User: The target is a DUF4296 domain-containing protein: MVQRLAVLGLAVLIIAGCKKQEQTKFTPPPDGKVTKELADKYIKAAKALELAIVRHQTYIRDFMRRFKIDSLSQLQDTAFIREHPEVMDAWQRLQRRWKEAEQDAYRRAGLTEDAFNWIGMALTDTINADIREYVQKALTAE

The starting nanobody, numbered sequentially along its chain: QVQLVESGGGLVQVGGSLRLSCVVSGSFSRSLTIGWYRQAPGKRREMVADIDPFGFTNYAGSVKGRFTISRDNAKKTSYLQMNNVKPEDTGVYYCRLFRFLDYWGQGTQVTVSS

Computed backbone of the complex, before any changes:
């Protein structure tokens, strides 16, 4: 949910021209059950995303240090944006880097983004309680 | 075995301030989003605020400018600072940890009295 808030605001712009891959449409299982195969792919994607997020937090910290930014809310200040185009250029490259890492995590796990999101929602359904426990153990094992 | 424990609820006068805390025990990933939700009697549970792993925050319109969410990953804790509270802020406040799986706390009661 959260990763969509930061990204969705921009992704609407230039969809049509981008090449694509991964445009295979995901069709949810009609019985709503998450198979072990889907669960294993979900686990793989989630673990890759966790690593990517931790790395990206480091890039954000380094960016803030380099440009002497105390709070990311400064990037929403209209006057600051106008006066510091070099900071905004660097920030935009950072956001593109995150988007690429996110999509790579889905792709390498063999999922579309739609499939990943469906599985996450389906795991909250009681029909999937056993497979949810399997996923939970895998994601919280150290 | 991830558990969320809220604290800091209680009685607060209109216009006052209160700080809620949510401590995560067990495996914690700083890659998860932390949210605060509330439920008044007879109403649906509604989002109050959330904070993503990168520090971006979202607020319900009714609390924007009055409430501030923060997180301290080293302490596995999220805070909800509630300022200038109003009677409609009364309810049970729940901490939620989510992204890959959903985890909810037990809730802490906040009562705003005049």
């Amino acid at each position: 949910m959260v990763q969509r808030l930061a990204v969705l605001g921009l992704a609407v712009l230039i969809i049509a021209g981008c090449k694509k891959q991964e445009q295979t449409k995901f069709t949810p299982p009609p019985d709503g059950k998450v198979t072990k195969e889907l669960a294993d792919k979900y686990i793989k994607a989630a673990k890759a995303l966790e690593l990517a997020i931790v790395r990206h937090q480091t890039y954000i910290r380094d960016f803030m240090r380099r440009f002497k930014i105390d709070s990311l809310s400064q990037l929403q200040d209209t006057a600051f944006i106008r006066e510091h185009p070099e900071v905004m250029d660097a920030w935009q490259r950072l956001q593109r880097r995150w988007k690429e890492a996110e999509q790579d995590a889905y792709r390498r796990a063999g999922l579309t983004e739609d499939a990943f999101n469906w599985i996450g929602m389906a795991l909250t359904d009681t029909i999937n309680a056993d497979i949810r426990e399997y996923v939970q153990k895998a994601l919280t094992a150290e | 075995q991830v558990q969320l424990v809220e604290s800091g609820g209680g009685l607060v006068q209109v216009g006052g301030s209160l700080r809620l805390s949510c401590v995560v025990s067990g495996s914690f990933s700083r890659s998860l989003t932390i949210g605060w939700y509330r439920q008044a009697p007879g109403k649906r549970r509604e989002m109050v605020a959330d904070i993503d792993p990168f520090g971006f925050t979202n607020y319900a319109g009714s609390v924007k400018g009055r409430f501030t969410i923060s997180r301290d990953n080293a302490k596995k804790t999220s805070y909800l600072q509630m300022n200038n509270v109003k009677p409609e802020d009364t309810g049970v406040y729940y901490c939620r940890l989510f992204r890959f799986l959903d985890y909810w706390g037990q809730g802490t009661q906040v009562t705003v009295s005049s």

All structures and binding changes here are computed predictions, not observations.

Binder Phe56 in CDR2 rests against target Leu72 and Trp91. Can p.Phe56Ile be regarded as beneficial?

Model: Yes, it is predicted to be beneficial and is carried forward. Ile56 keeps only the contact with target Trp91, which does not explain the gain.

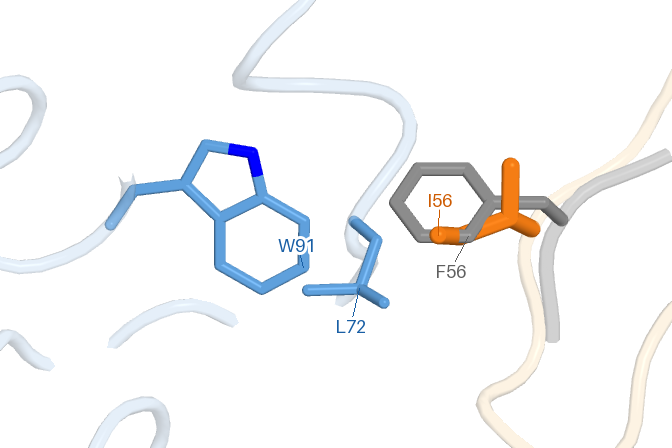
p.Phe56Ile beside target Leu72 and Trp91, with the old side chain gray, the new one orange and target residues blue. These views use one predicted model apiece and draw its polar contacts as dashes; the text counts only contacts that most of the models share.

User: Binder Leu32 in CDR1 has no stable target contact. Is the p.Leu32Tyr variant better than the best design so far?

Model: Yes, it is the better predicted binder, so Tyr32 stays. It makes no stable contact either, suggesting an indirect effect. Binder Phe100 gains target Glu50, binder Arg30 nears like-charged target Arg61, and binder Arg99 loses a salt bridge to target Glu102.

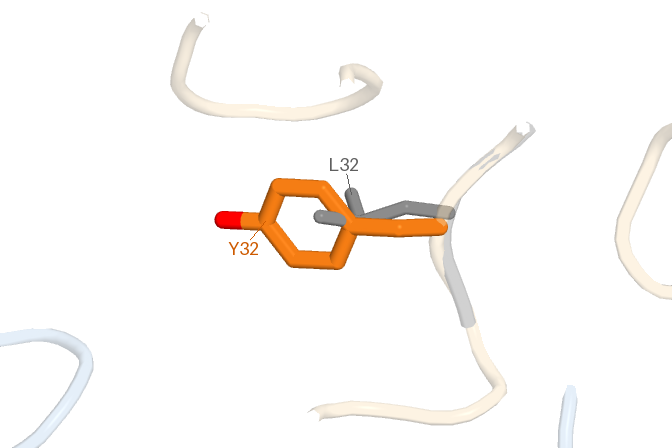
p.Leu32Tyr, with no target residue near enough to draw.

User: Binder Arg30 hydrogen-bonds to target Gln57, binder Pro53 touches target Ile53 and Gln57, and binder Ile56 touches target Trp91. Does p.Arg30Lys + p.Pro53Leu + p.Ile56Phe favor or disfavor predicted binding?

Model: It strongly disfavors it in the model. The pose shifts: Lys30 has no lasting contact, Leu53 meets target Gln57 without the backbone hydrogen bond, and Phe56 meets target Gln95 and Trp98. Losing the bonds to Gln57 may matter, but no single mutation can be blamed.

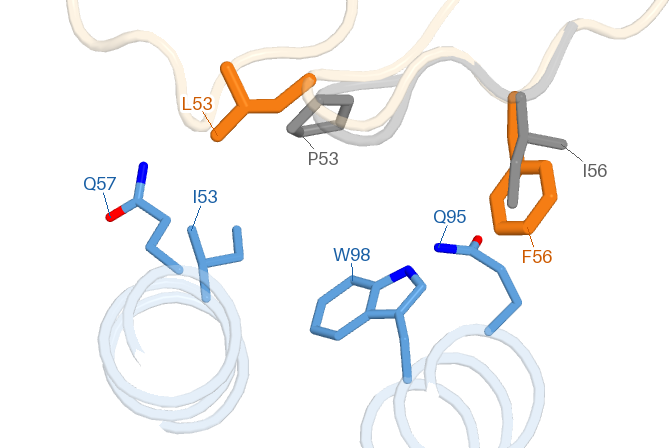
p.Ile56Phe + p.Pro53Leu near target Ile53, Gln57, Gln95 and Trp98, with the old binder laid onto the new pose.

User: Binder Leu101 in CDR3 lies against target Val135, Gln136 and Leu139. Is p.Leu101Lys beneficial?

Model: No, it is predicted to be highly detrimental. No reliable pose emerges, probably because a charge suits this partly hydrophobic patch poorly.

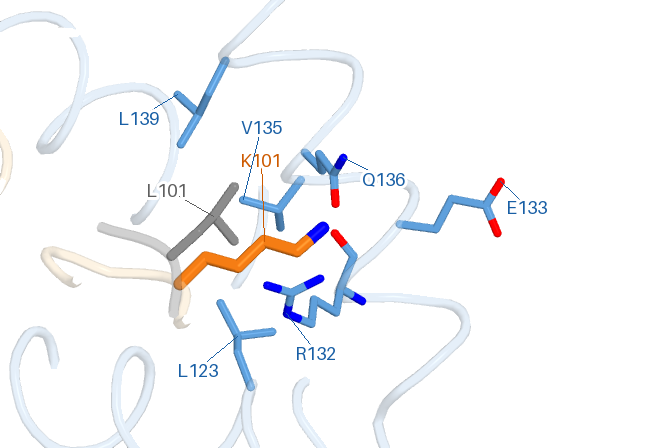
p.Leu101Lys laid onto the earlier pose, near target Val135, Gln136 and Leu139.

User: Binder Arg30, Ile56 and Tyr103 contact target Gln57, Trp91 and Gln136, respectively. Is p.Arg30Tyr + p.Ile56Leu + p.Tyr103Gly better than the best design so far?

Model: No, it is a far poorer predicted binder. Its placement is uncertain, and the mutations' effects cannot be separated.

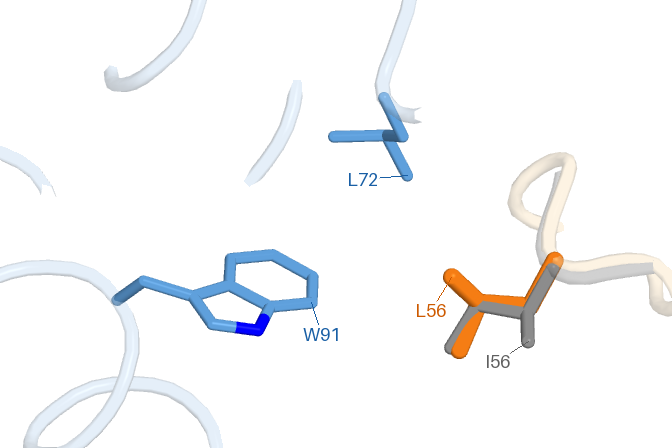
p.Ile56Leu laid onto the earlier pose, near target Leu72 and Trp91.

User: Binder Thr33 in CDR1 makes no lasting target contact. Is p.Thr33Lys favorable or unfavorable?

Model: It disfavors predicted binding. Lys33 also lacks a stable contact, so the contacts offer no explanation.

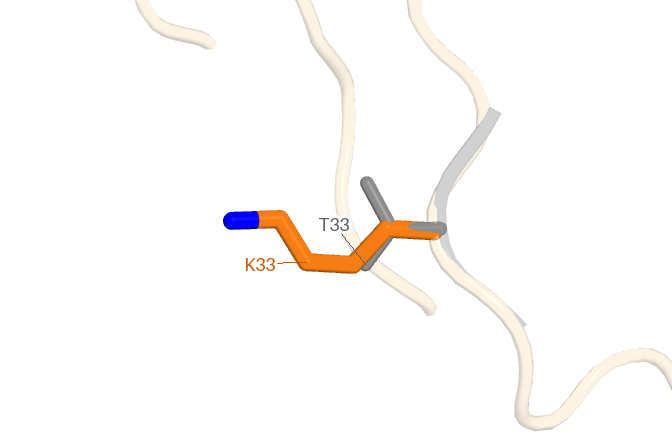
p.Thr33Lys, with no target residue near enough to draw.

User: Binder Phe54 in CDR2 nestles among target Ile53, His56, Gln57, Ile60 and Trp98. Does p.Phe54Ile help?

Model: No, the predicted harm is large, and the binder finds no dependable pose. A smaller, branched side chain probably cannot replace the ring's broad packing.

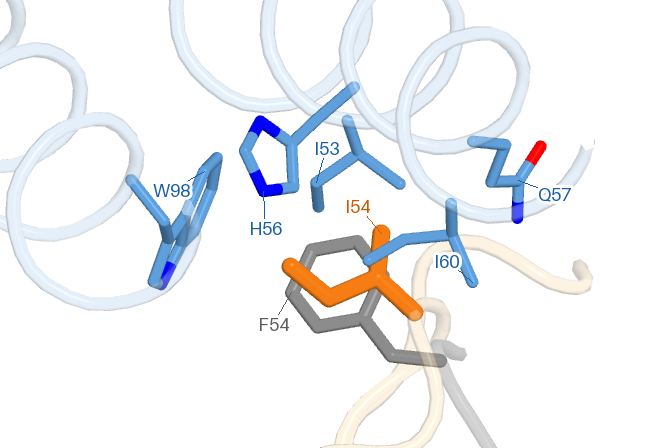
p.Phe54Ile among target Ile53, His56, Gln57, Ile60 and Trp98.

User: Binder Phe100 in CDR3 touches target Ala46, Leu49, Glu50 and Phe116, and its backbone hydrogen-bonds to target Tyr42. Is the p.Phe100Thr variant better?

Model: No, it is expected to bind far more poorly. Thr100 keeps only the backbone bond and the Ala46 contact. A polar hydroxyl probably suits this largely hydrophobic site badly.

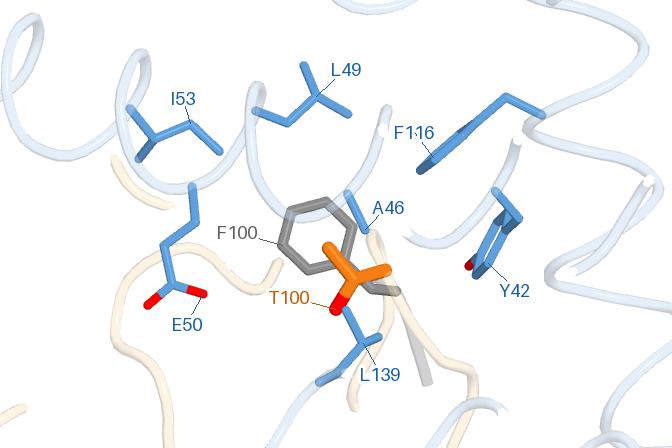
p.Phe100Thr near target Tyr42, Ala46, Leu49 and Phe116.

User: Binder Ser31 in CDR1 touches target Glu50 and Ile53, while binder Thr57 and Phe98 lack stable contacts. Which way does p.Ser31Val + p.Thr57Ile + p.Phe98Trp go?

Model: It favors predicted binding, and all three are carried forward. Val31 keeps the same partners, while binder Ile57 and Trp98 have none. Binder Phe100 adds packing with target Tyr42, and binder Tyr103 hydrogen-bonds to target Gln136. Valine may suit target Ile53 better, but the credit belongs to the combination.

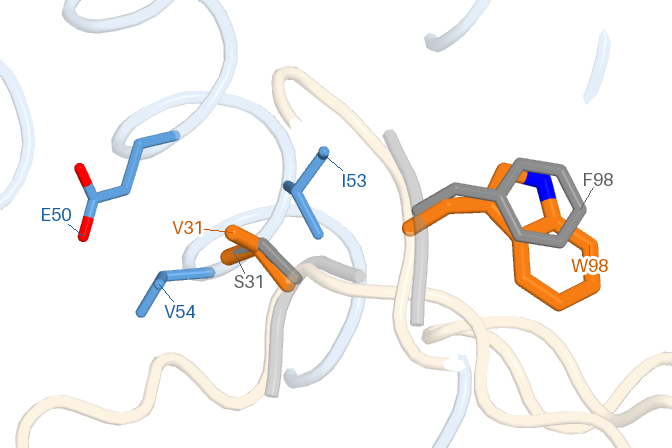
p.Ser31Val + p.Phe98Trp with target Glu50, Ile53 and Val54.

User: Binder Asp102 in CDR3 touches target Thr124, and its backbone hydrogen-bonds to target Arg132. Is p.Asp102Tyr beneficial?

Model: No, it is predicted to be inconsequential, so Asp102 stays. Tyr102 keeps both contacts in a shifted pose, plausibly because a backbone bond needs no particular side chain.

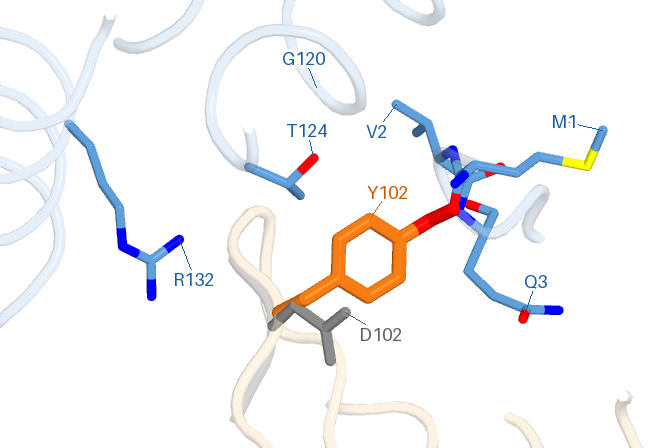
p.Asp102Tyr near target Gly120, Thr124 and Arg132.

User: Binder Pro53 contacts target Ile53 and Gln57, binder Phe100 fills the site around target Leu49, and binder Leu101 touches target Arg132, Gln136 and Leu139. Does p.Pro53Leu + p.Phe100Ile + p.Leu101Glu beat the best design so far?

Model: No, its predicted binding is far poorer, with no trustworthy pose. The charge at binder position 101 is a suspect, as with lysine, but is not isolated here.

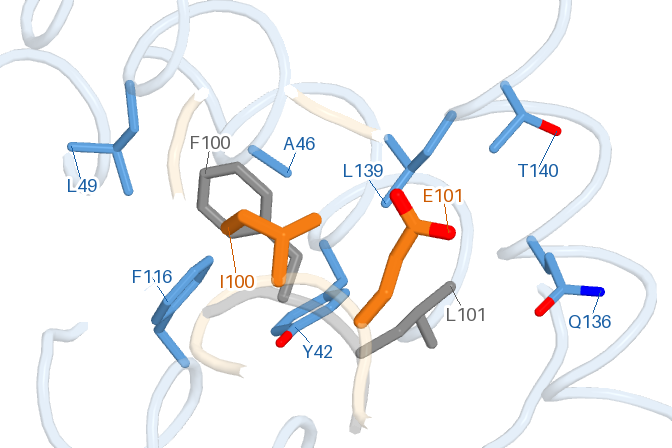
p.Phe100Ile + p.Leu101Glu laid onto the earlier pose, near target Tyr42, Leu49, Gln136 and Leu139.

User: With binder Leu101 against target Arg132, Gln136 and Leu139, is p.Leu101Ala favorable or unfavorable?

Model: It strongly disfavors modelled binding. Ala101 only grazes Gln136 and Leu139, and binder Asp102 and Tyr103 lose their hydrogen bonds to the target. Leucine's nonpolar bulk probably anchors this stretch of CDR3.

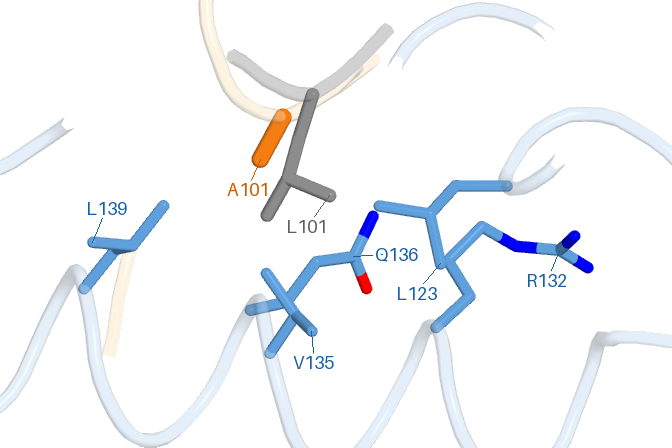
p.Leu101Ala near target Arg132, Gln136 and Leu139.

User: Binder Phe100 now touches target Tyr42, Ala46, Leu49, Glu50, Phe116 and Leu139. Can p.Phe100Ile be considered beneficial?

Model: No, it makes little predicted difference and is not kept. Ile100 touches only Ala46 and Glu50, and binder Arg30 loses its bonds to target Gln57. The contrast with threonine suggests that nonpolar character matters more here than the ring.

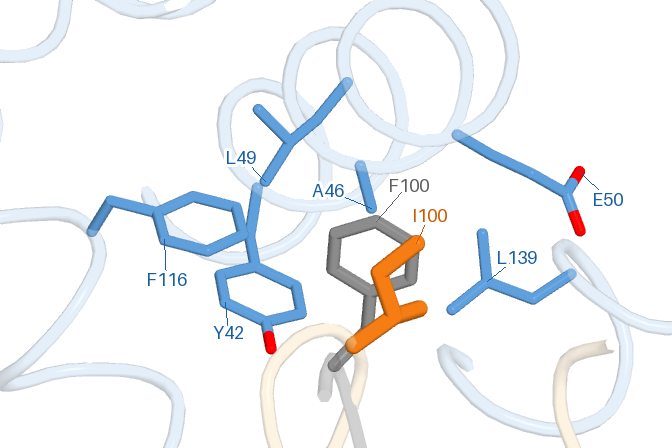
p.Phe100Ile near target Ala46, Leu49, Glu50 and Phe116.

User: Binder Ser29 in CDR1 just brushes target Glu50. Is the p.Ser29Asp variant better than the best design so far?

Model: No, they are predicted to be on par, so Ser29 stays. Asp29 sits near like-charged Glu50, but the pose shifts and binder Arg99 forms a salt bridge with that glutamate, perhaps compensating.

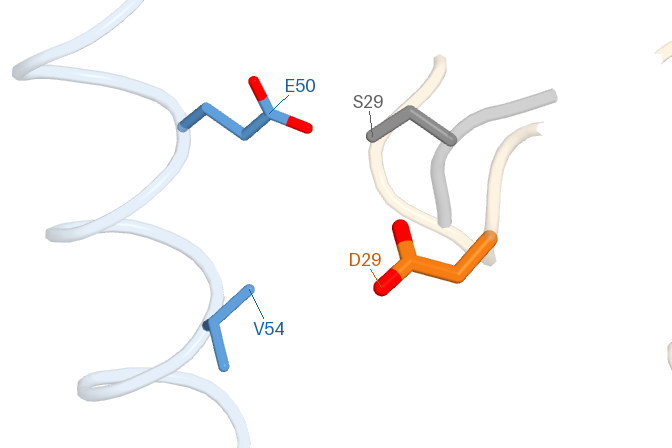
p.Ser29Asp beside target Glu50 and Val54.

User: Binder Phe100 occupies the site lined by target Tyr42, Leu49 and Phe116. Does p.Phe100Tyr help or hinder?

Model: It greatly hinders predicted binding. Tyr100 keeps most of the packing and hydrogen-bonds to the backbone of target Glu50, while binder Tyr103 loses its bond to target Gln136. Burying the hydroxyl may cost more than the new bond returns.

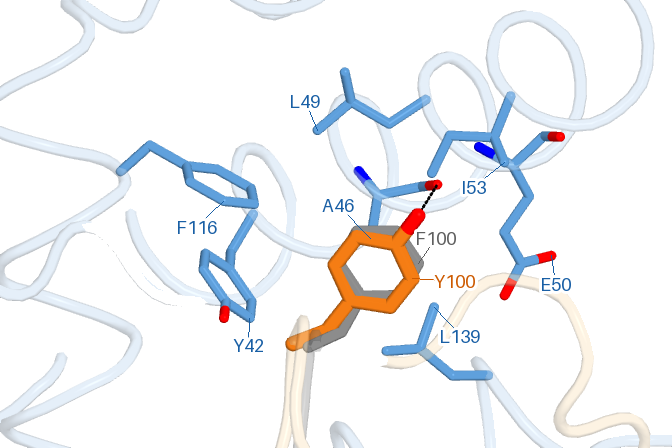
p.Phe100Tyr near target Tyr42, Leu49, Glu50 and Phe116.

User: Binder Ser29 and Gly55 graze target Glu50 and Leu72, respectively, and binder Asp102 contacts target Thr124 and Arg132. Is p.Ser29Lys + p.Gly55Val + p.Asp102Thr beneficial?

Model: No, it is computed to be very detrimental. Lys29 forms a salt bridge with Glu50, Val55 has no stable contact, and Thr102 keeps both partners. The pose shifts, and binder Arg30 loses its bonds to target Gln57. Replacing glycine might strain CDR2, though that mutation is not tested alone.

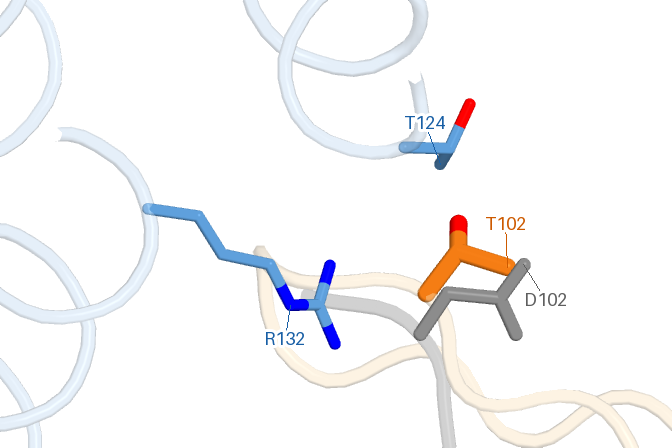
p.Asp102Thr beside target Thr124 and Arg132.

User: Binder Phe54 sits against target Ile53, His56, Gln57, Ile60 and Trp98. Is the p.Phe54Pro variant better?

Model: No, it is a much poorer predicted binder and cannot be placed reliably. Like isoleucine, proline lacks the aromatic surface this site seems to need.

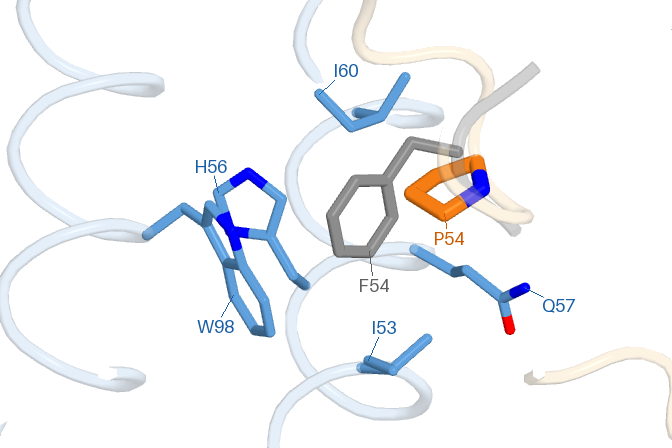
p.Phe54Pro among target Ile53, His56, Gln57, Ile60 and Trp98.

User: Binder Ser27 in CDR1 rests on target Thr140. Does p.Ser27Asn favor or disfavor predicted binding?

Model: Neither, it seems, so Ser27 stays. Asn27 only skims target Glu142, suggesting a peripheral position.

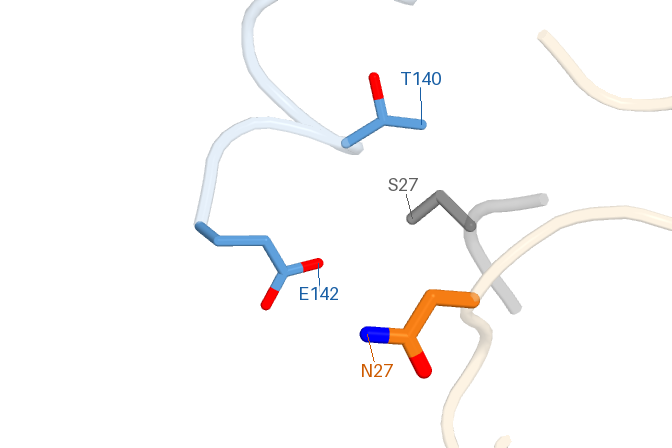
p.Ser27Asn near target Thr140 and Glu142.

User: Which design is best overall?

Model: The one carrying p.Ser31Val + p.Leu32Tyr + p.Phe56Ile + p.Thr57Ile + p.Phe98Trp. It has a confidently modelled interface and is predicted to bind far better than the start: QVQLVESGGGLVQVGGSLRLSCVVSGSFSRVYTIGWYRQAPGKRREMVADIDPFGIINYAGSVKGRFTISRDNAKKTSYLQMNNVKPEDTGVYYCRLWRFLDYWGQGTQVTVSS

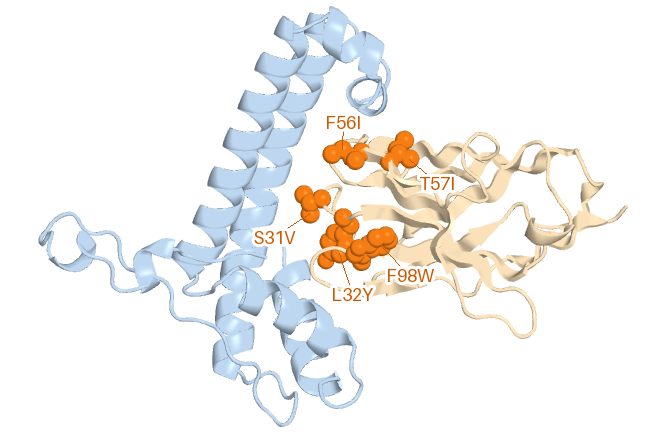
The final complex, with the target pale blue, the binder pale orange and the mutated side chains as orange spheres.

User: What does this target want from a binder?

Model: The predictions favor three hydrophobic binder anchors against the target's helices: aromatic Phe54, nonpolar phenylalanine or isoleucine at 100, and leucine's bulk at 101. Around them, binder Arg30 and Pro53 hydrogen-bond to target Gln57, and binder Asp102 and Tyr103 to target Arg132 and Gln136, respectively.

On the binder, they also favor Ile56, Tyr32 and the combination of Val31, Ile57 and Trp98, while positions 27, 29 and 102 tolerate the single mutations tried. They argue against losing the aromatic ring at 54, placing a hydroxyl at 100, shrinking or charging 101, and putting lysine at 33.